# Fitting a helical minibinder to a sulfotransferase

How do you cover a greasy patch of protein without stranding the polar groups beside it? That is the problem at this site on a sulfotransferase family protein from an unclassified Synechococcus, where isoleucines and phenylalanines lie among charged side chains and exposed backbone. All structures and binding effects described here are computed, not measured at the bench.

Target sequence: MSLFLPEHSAIFLHIPKCAGQSIEKALGYRHHHRYHKLNDLPNDIENYFRFTFVRHPARRFISACKYNLRVAIATRNQLERAEFKTLSPTKKYRLHLANSEPNYTSIVDNLVEGKLKKMLTFMHQHHWLQRGKPQFIGRVENINTDFAILSNILNVKAKLQRTNESNSSVDLGHLSKKDFRRVVEYYKDDFQATGYSRKHSDF

Starting minibinder, 75 residues: MFKKILKKFKKKVVKKLEKSKNPKLKELGKEIKEYLYRQYKNSLSYAKNSKEGREIVIEAIKGIFIMIKRILKKS

Co-folded model of the target and the binder:
């Protein structure tokens, strides 16, 4: 998902679960111009400053798990009333989450089996980097410092607001070292593209 | 070449900001310096190992020039 920012001569390449809502809110967006996929970018993309934020792939995976489980619980009745074959792949998986009491191991099993390929929240981040070719790449883990640089590039006086990032109503426990290793292998291209350390101790 | 671009940026912008008496500008200089080092390190590894990485490094270099232009125009 990408956002056209005409007043800044810029495009925000919004990678899911990389603090994109906090960034968009801080920049004050009410604009109707959105690019949901990279192939919807304008033909003159080179005339725009392109930026994104990335996240440690295992941390992003954890965030995606909690988010999808939270939404699955909140929408369970709606999902159960619908005909299963009419549900999107995302809604089908959320219905599974709502009915199965998942843990990280079960979701990692689904990930490595390829069942999550069509879900943007689990899609490899490097696809956005390869297709959007951002000129500034911030990190969620450094968001205050990296956003300060970005604000100066965009010439805006924007302040990150503390968004409610709480997933306290959803508990999946801890991601084990064994499952961490499985997530690292699945997202190896993301580690290569972003430069995050693959070591559990740096996680 | 990328090393030379970073040296030039450090001389023109980072050093000027780090020596500022304004604490906010001094902090911005530190933040840019750390960002540039991170990008340099990531770019060396990625560009060496893939065609896609080389294309991304080219865009990161363009981003440094854009950063220079926009920050200096403001100041």
């Amino acid at each position: 998902m990408s956002l056209f920012l005409p007043e800044h001569s810029a495009i925000f390449l919004h990678i899911p679960k990389c603090a994109g809502q906090s960034i968009e809110k801080a920049l004050g967006y009410r604009h109707h111009h959105r690019y949901h996929k990279l192939n919807d970018l304008p033909n003159d993309i080179e005339n725009y400053f392109r930026f994104t934020f990335v996240r440690h792939p295992a941390r992003r995976f954890i965030s995606a798990c909690k988010y999808n489980l939270r939404v699955a619980i909140a929408t369970r009745n709606q999902l159960e009333r619908a005909e299963f074959k009419t549900l999107s792949p995302t809604k089908k998986y959320r219905l599974h989450l709502a009915n199965s009491e998942p843990n990280y191991t079960s979701i990692v099993d689904n990930l490595v089996e390829g069942k999550l390929k069509k879900m943007l929240t689990f899609m490899h981040q490097h696809h956005w980097l390869q297709r959007g070719k951002p000129q500034f790449i911030g990190r969620v883990e450094n968001i205050n410092t990296d956003f300060a640089i970005l604000s100066n590039i965009l010439n805006v006086k924007a302040k990150l607001q503390r968004t409610n990032e709480s997933n306290s109503s959803v508990d999946l426990g801890h991601l084990s070292k064994k499952d961490f290793r499985r997530v690292v292998e699945y997202y190896k291209d993301d580690f290569q593209a972003t430069g995050y350390s693959r070591k559990h101790s740096d996680f | 070449m990328f090393k030379k671009i970073l040296k030039k940026f450090k001389k023109k912008v980072v050093k000027k900001l780090e020596k500022s008496k304004n604490p906010k500008l001094k902090e911005l200089g530190k933040e840019i310096k750390e960002y540039l080092y991170r990008q340099y390190k990531n770019s060396l590894s990625y560009a060496k190992n893939s065609k896609e990485g080389r294309e991304i490094v080219i865009e990161a270099i363009k981003g440094i020039f854009i950063m220079i232009k926009r920050i200096l125009k403001k100041s």

The binder meets the target with its second and third helices. Each candidate makes one swap in the incumbent, the best binder so far, and only improvements are carried forward.

## Along helix 2

Problem: What does N49S do at the far end of helix 2?

Solution: Predicted binding is improved, and this candidate becomes the incumbent. Asparagine only grazes target Gln192, whereas serine settles against it, perhaps because the smaller side chain fits more easily. Elsewhere, binder Glu55 loses its salt bridge to target Lys133.

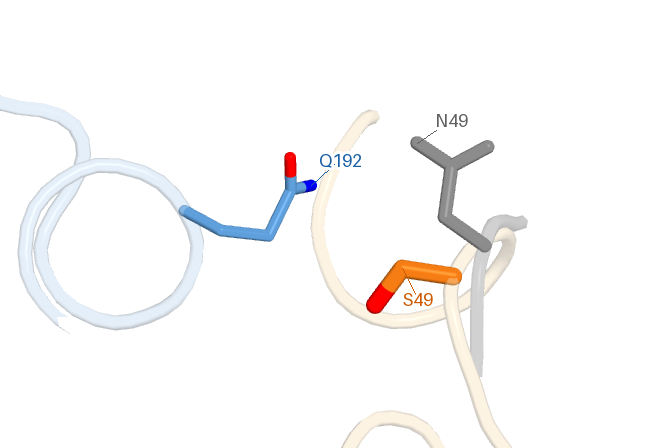
N49S beside target Gln192, with the old side chain gray, the new one orange and the target blue. These views use one predicted model apiece and draw its polar contacts as dashes; the discussion ignores those that don't recur across predictions.

Problem: Can lysine stand in for arginine in R38K?

Solution: The candidate scores below the incumbent. Arginine forms a salt bridge with target Asp146, hydrogen-bonds to the target's Ile137 backbone and lies against its Arg139 despite their like charges. Lysine merely brushes target Asn142, suggesting that arginine's broad, forked tip matters beyond its charge.

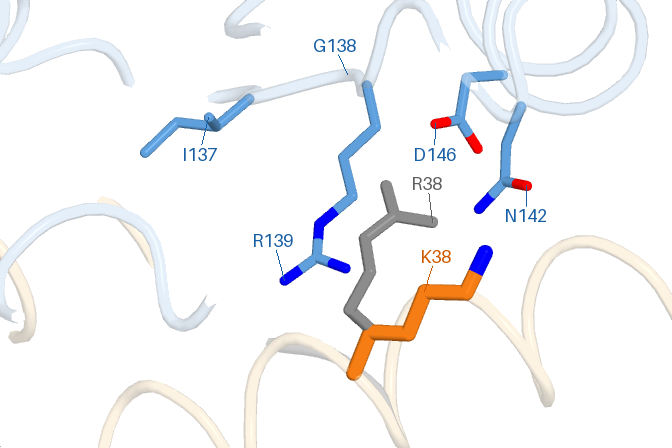
R38K with target Ile137, Arg139, Asn142 and Asp146.

Problem: What comes of adding a negative charge with S45D?

Solution: Predicted binding is essentially unchanged. Neither side chain holds a steady target contact in this comparison. The binder regains its Glu55 salt bridge but loses the contact between its Ser49 and target Gln192.

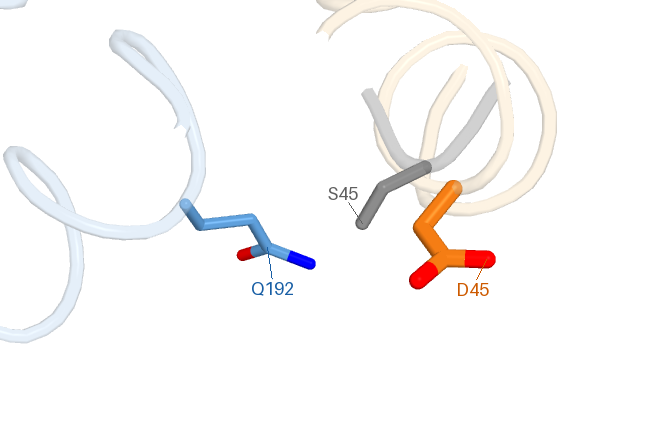
S45D near target Gln192.

## The glutamates of helix 3

Problem: How does the charge reversal E52R fare?

Solution: It scores far below the incumbent. Glutamate rests against target Gln130. With arginine, the binder sits differently, and the new residue hydrogen-bonds to the backbone of target His8 and Ser9. A long, positive side chain may be incompatible with the original arrangement.

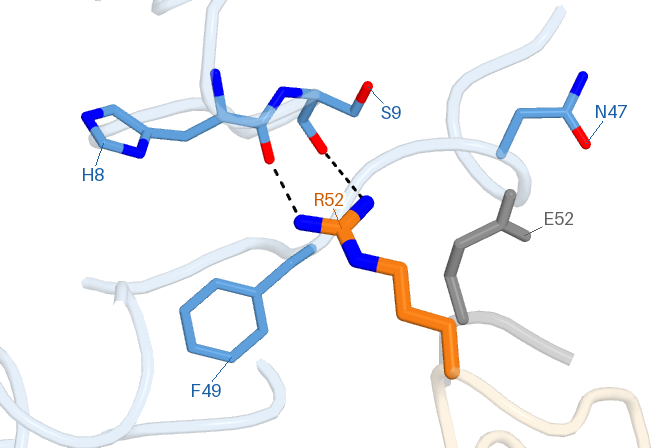
E52R with target His8 and Ser9, the old binder laid onto the new pose.

Problem: And E59K, two turns along the helix?

Solution: Predicted binding is greatly reduced. Glutamate makes a salt bridge to target Arg50, a hydrogen bond to target Gln135 and contact with target Lys133. That positive neighborhood probably repels lysine, which ends up by target Asn152 and Ile153 in a different pose.

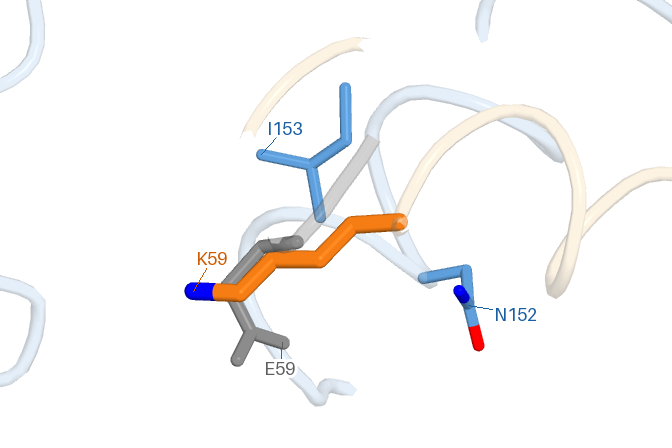
E59K with target Asn152 and Ile153, the old binder overlaid on the new pose.

Problem: What about the same reversal in E55K?

Solution: This candidate scores level with the incumbent. Both side chains lean on target Lys133, and the incumbent's glutamate has no salt bridge to lose, so charge appears to matter little here.

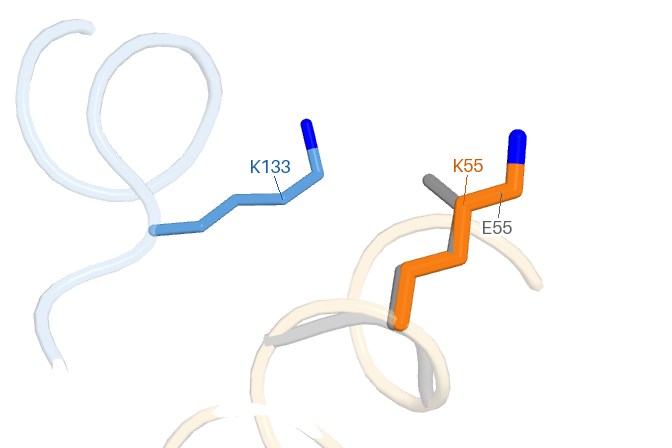
E55K beside target Lys133.

## The hydrophobic patch

Problem: What happens when Y35Q trades a ring for an amide on helix 2?

Solution: The candidate is predicted to bind far worse. Tyrosine covers target Phe136 and Ile149 while hydrogen-bonding to the target's Ile137 backbone. Glutamine hardly reaches that Ile137, and binder Leu28 and Ile32 lose their packing too, so the ring may help seat this whole stretch.

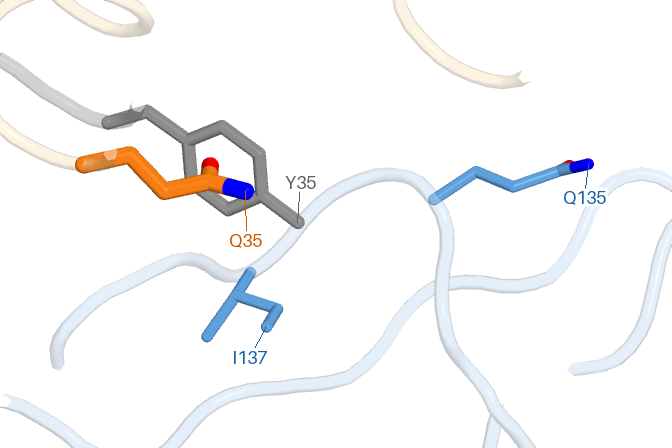
Y35Q with target Gln135 and Ile137, the old binder superimposed on the new pose.

Problem: Does moving a side-chain branch with I32L matter?

Solution: Predicted binding stays about the same. Leucine only skims target Ile149, where isoleucine sits snugly, and binder Met67 also loses touch with that residue. Some looseness here seems tolerable.

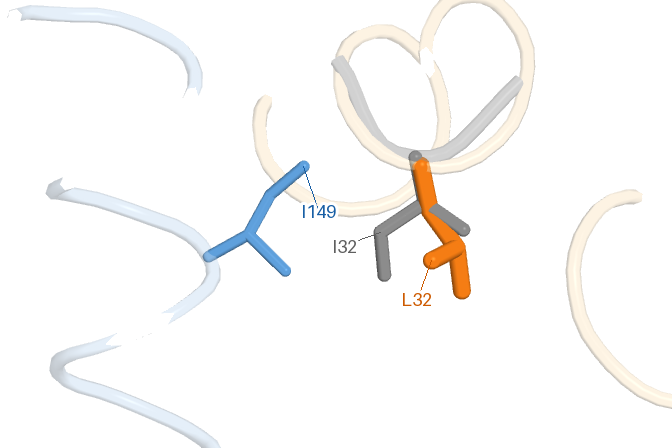
I32L next to target Ile149.

Problem: How does M67V, a shorter hydrophobe on helix 3, compare?

Solution: It falls far below the incumbent. Methionine spans target Phe136, Ile149 and Ile153, but valine reaches only the last. The lost reach probably leaves a gap in the interface, and valine is also generally less comfortable in a helix.

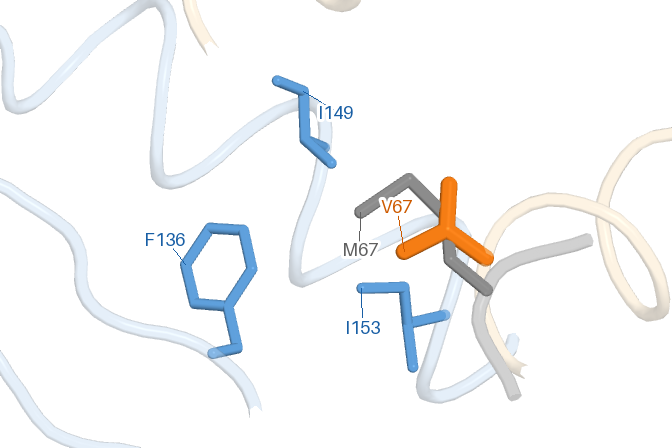
M67V with target Phe136, Ile149 and Ile153.

Problem: What does a compact amide do in Y35N?

Solution: Predicted binding drops sharply. Asparagine touches target Ile149 and hydrogen-bonds to target Asp146, but gives up tyrosine's contacts with target Phe136 and Ile137. Binder Arg38 also loses its bond to the target backbone. The new polar contact apparently cannot make up for the ring.

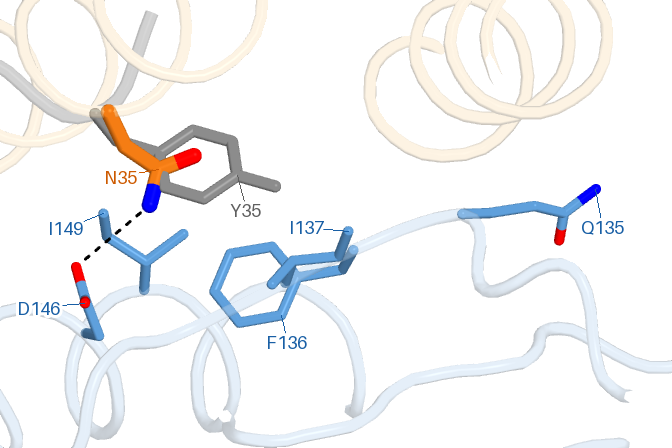
Y35N among target Phe136, Ile137, Asp146 and Ile149.

## The middle of helix 3

Problem: What is the effect of shortening an acid with E55D?

Solution: Predicted binding is about unchanged. Aspartate keeps only a glancing contact with target Lys133, so glutamate's closer packing seems to contribute little.

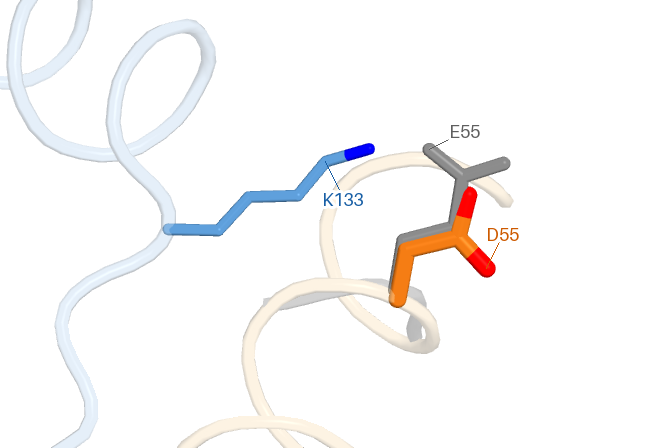
E55D alongside target Lys133.

Problem: How does removing a charge with K62M play out?

Solution: The candidate is predicted to bind worse. Lysine and methionine each just graze target Gln135, and the contacts do not explain the loss.

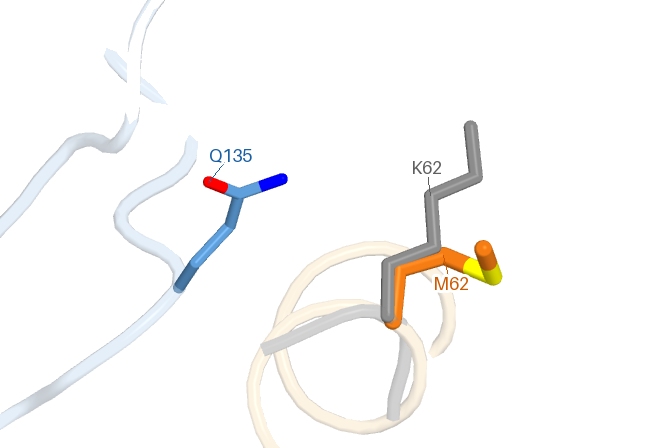
K62M near target Gln135.

Problem: What does the extra bulk of A60I do?

Solution: This candidate scores above the incumbent and replaces it, with N49S retained. Alanine scarcely meets target Pro134 and Gln135, while isoleucine presses against target Gln135 and Ile137, probably filling spare room. The salt bridge from binder Glu55 to target Lys133 also returns.

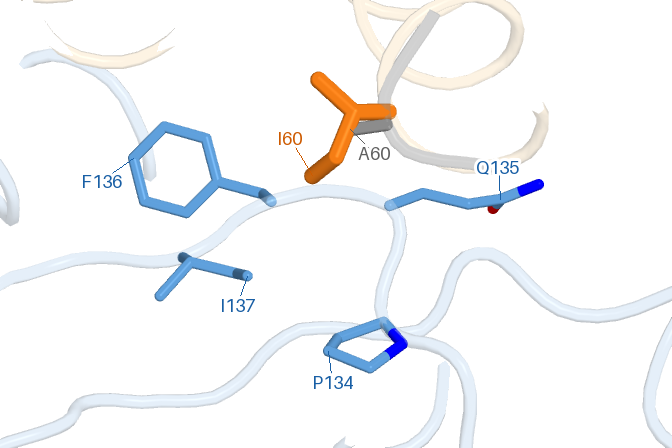
A60I with target Pro134, Gln135, Phe136 and Ile137.

## Around the target's strand and its flanking helices

Problem: What follows from trimming helix 2 with Q39A?

Solution: Predicted binding holds steady. Glutamine only brushes target Ile137 and alanine has no lasting contact, so there seems little to lose. New contacts from binder Arg70 to target Ser9 and binder Lys74 to target Asn155 bring no clear gain.

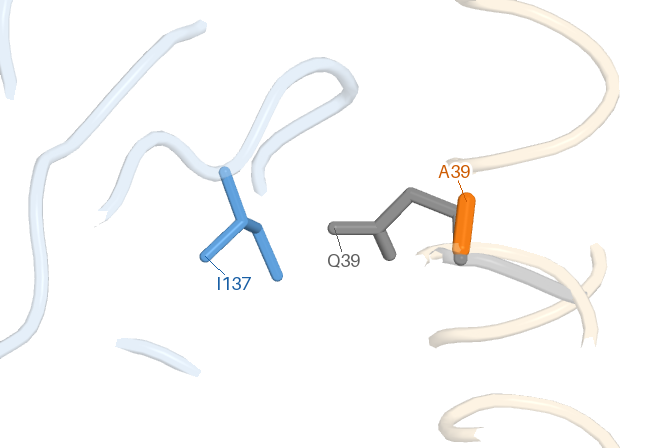
Q39A near target Ile137.

Problem: How does E59D, with the same charge but less reach, fare?

Solution: It scores on a par with the incumbent. Aspartate keeps the salt bridge to target Arg50 and the contact with target Lys133, though it loses the hydrogen bond to target Gln135 and approaches the target's negative Glu46. Together with E59K, this suggests that charge matters more than length.

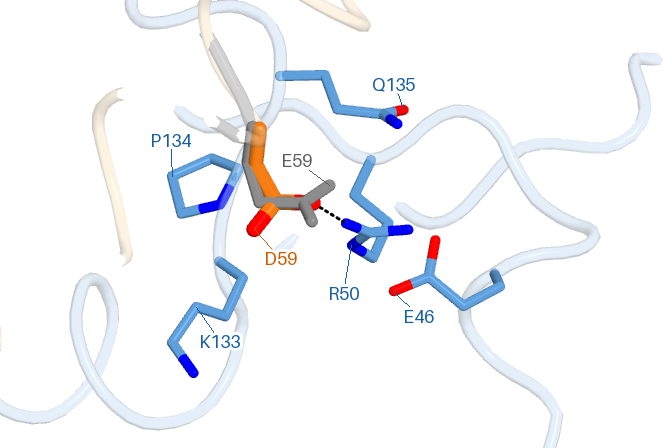
E59D among target Glu46, Arg50, Lys133 and Gln135.

Problem: Can leucine replace a helix 2 ring in Y46L?

Solution: The candidate is predicted to bind about equally well. Tyrosine lies across target Gln192 and Ala193, and leucine retains only the latter. Binder Ile60 also slips off target Gln135, yet the ring appears dispensable.

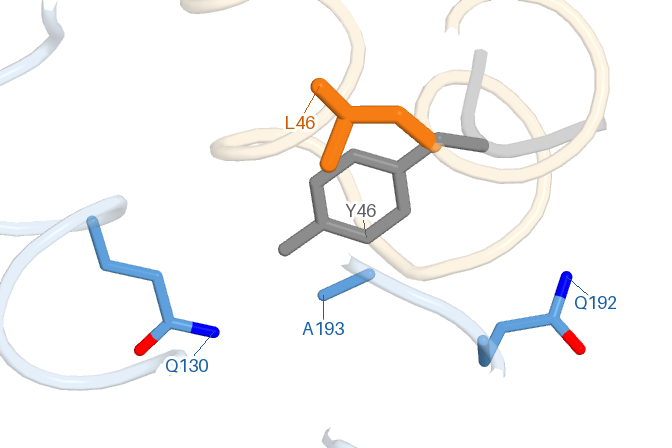
Y46L with target Gln130, Gln192 and Ala193.

Problem: What does flipping a helix 2 charge with E31K do?

Solution: It leaves predicted binding much the same. Both residues rest on target Thr145 and Ile149, and lysine adds target Ala148. The contact probably relies on the hydrocarbon stem that both possess.

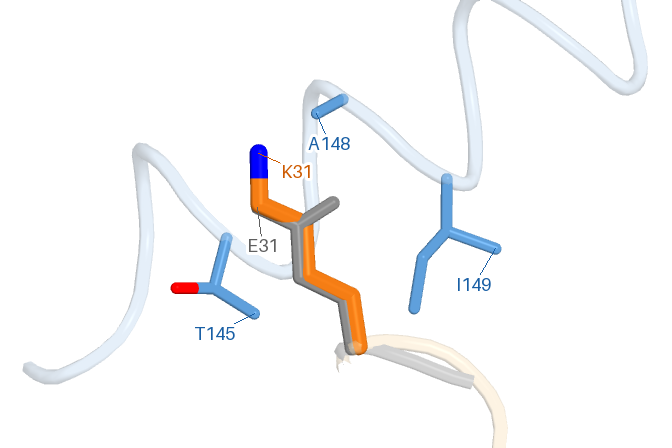
E31K beside target Thr145, Ala148 and Ile149.

Problem: How does Y35N behave now that the binder carries Ile60?

Solution: It scores far below the incumbent. This time asparagine preserves the hydrogen bond to the target's Ile137 backbone and the contact with its Ile149, and adds a bond to its Asp146. Packing on target Phe136 still disappears, as does binder Arg38's bond to the target backbone. Every amide tried here loses the Phe136 contact, which points to the ring as the missing ingredient.

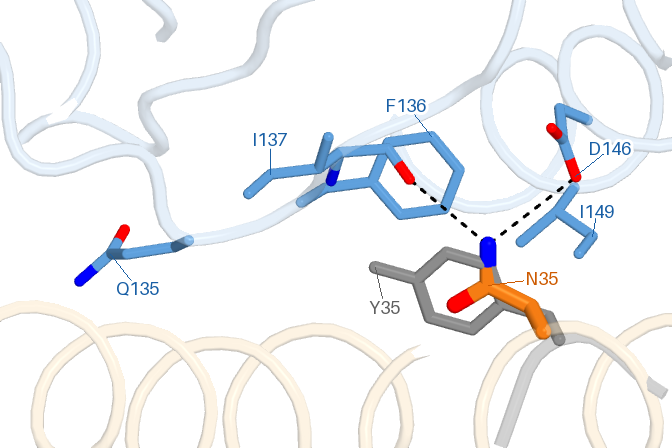
Y35N with target Phe136, Ile137, Asp146 and Ile149.

## The whole interface

The best design carries N49S/A60I. It is predicted to bind far better than the starting design, and its interface is modelled with confidence.

Final sequence: MFKKILKKFKKKVVKKLEKSKNPKLKELGKEIKEYLYRQYKNSLSYAKSSKEGREIVIEIIKGIFIMIKRILKKS

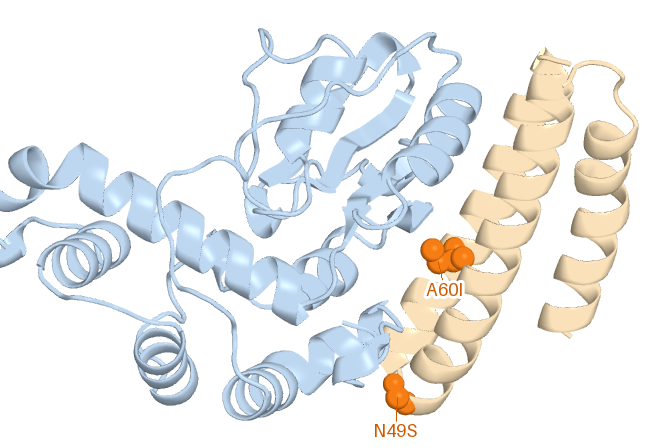
The final complex, with the target pale blue, the binder pale orange and the N49S/A60I side chains as orange spheres.

The predictions favor a binder that covers target Phe136, Ile149 and Ile153, using an aromatic Tyr35 and a long, flexible Met67. Around that core, they favor binder Arg38 to engage target Asp146 and the Ile137 backbone, an acid of either length at binder position 59 facing target Arg50, and binder Glu52 beside target Gln130. The gains appear to come from adjusting size where contact is marginal: a small serine at binder position 49 and a bulkier isoleucine at 60.

Binder positions 31, 32, 39, 45, 46 and 55 tolerate the individual swaps tried. The largest predicted losses come from an amide at 35, valine at 67 and a positive charge at 52 or 59. Those are the swaps to avoid above all, followed by lysine at 38 and methionine at 62.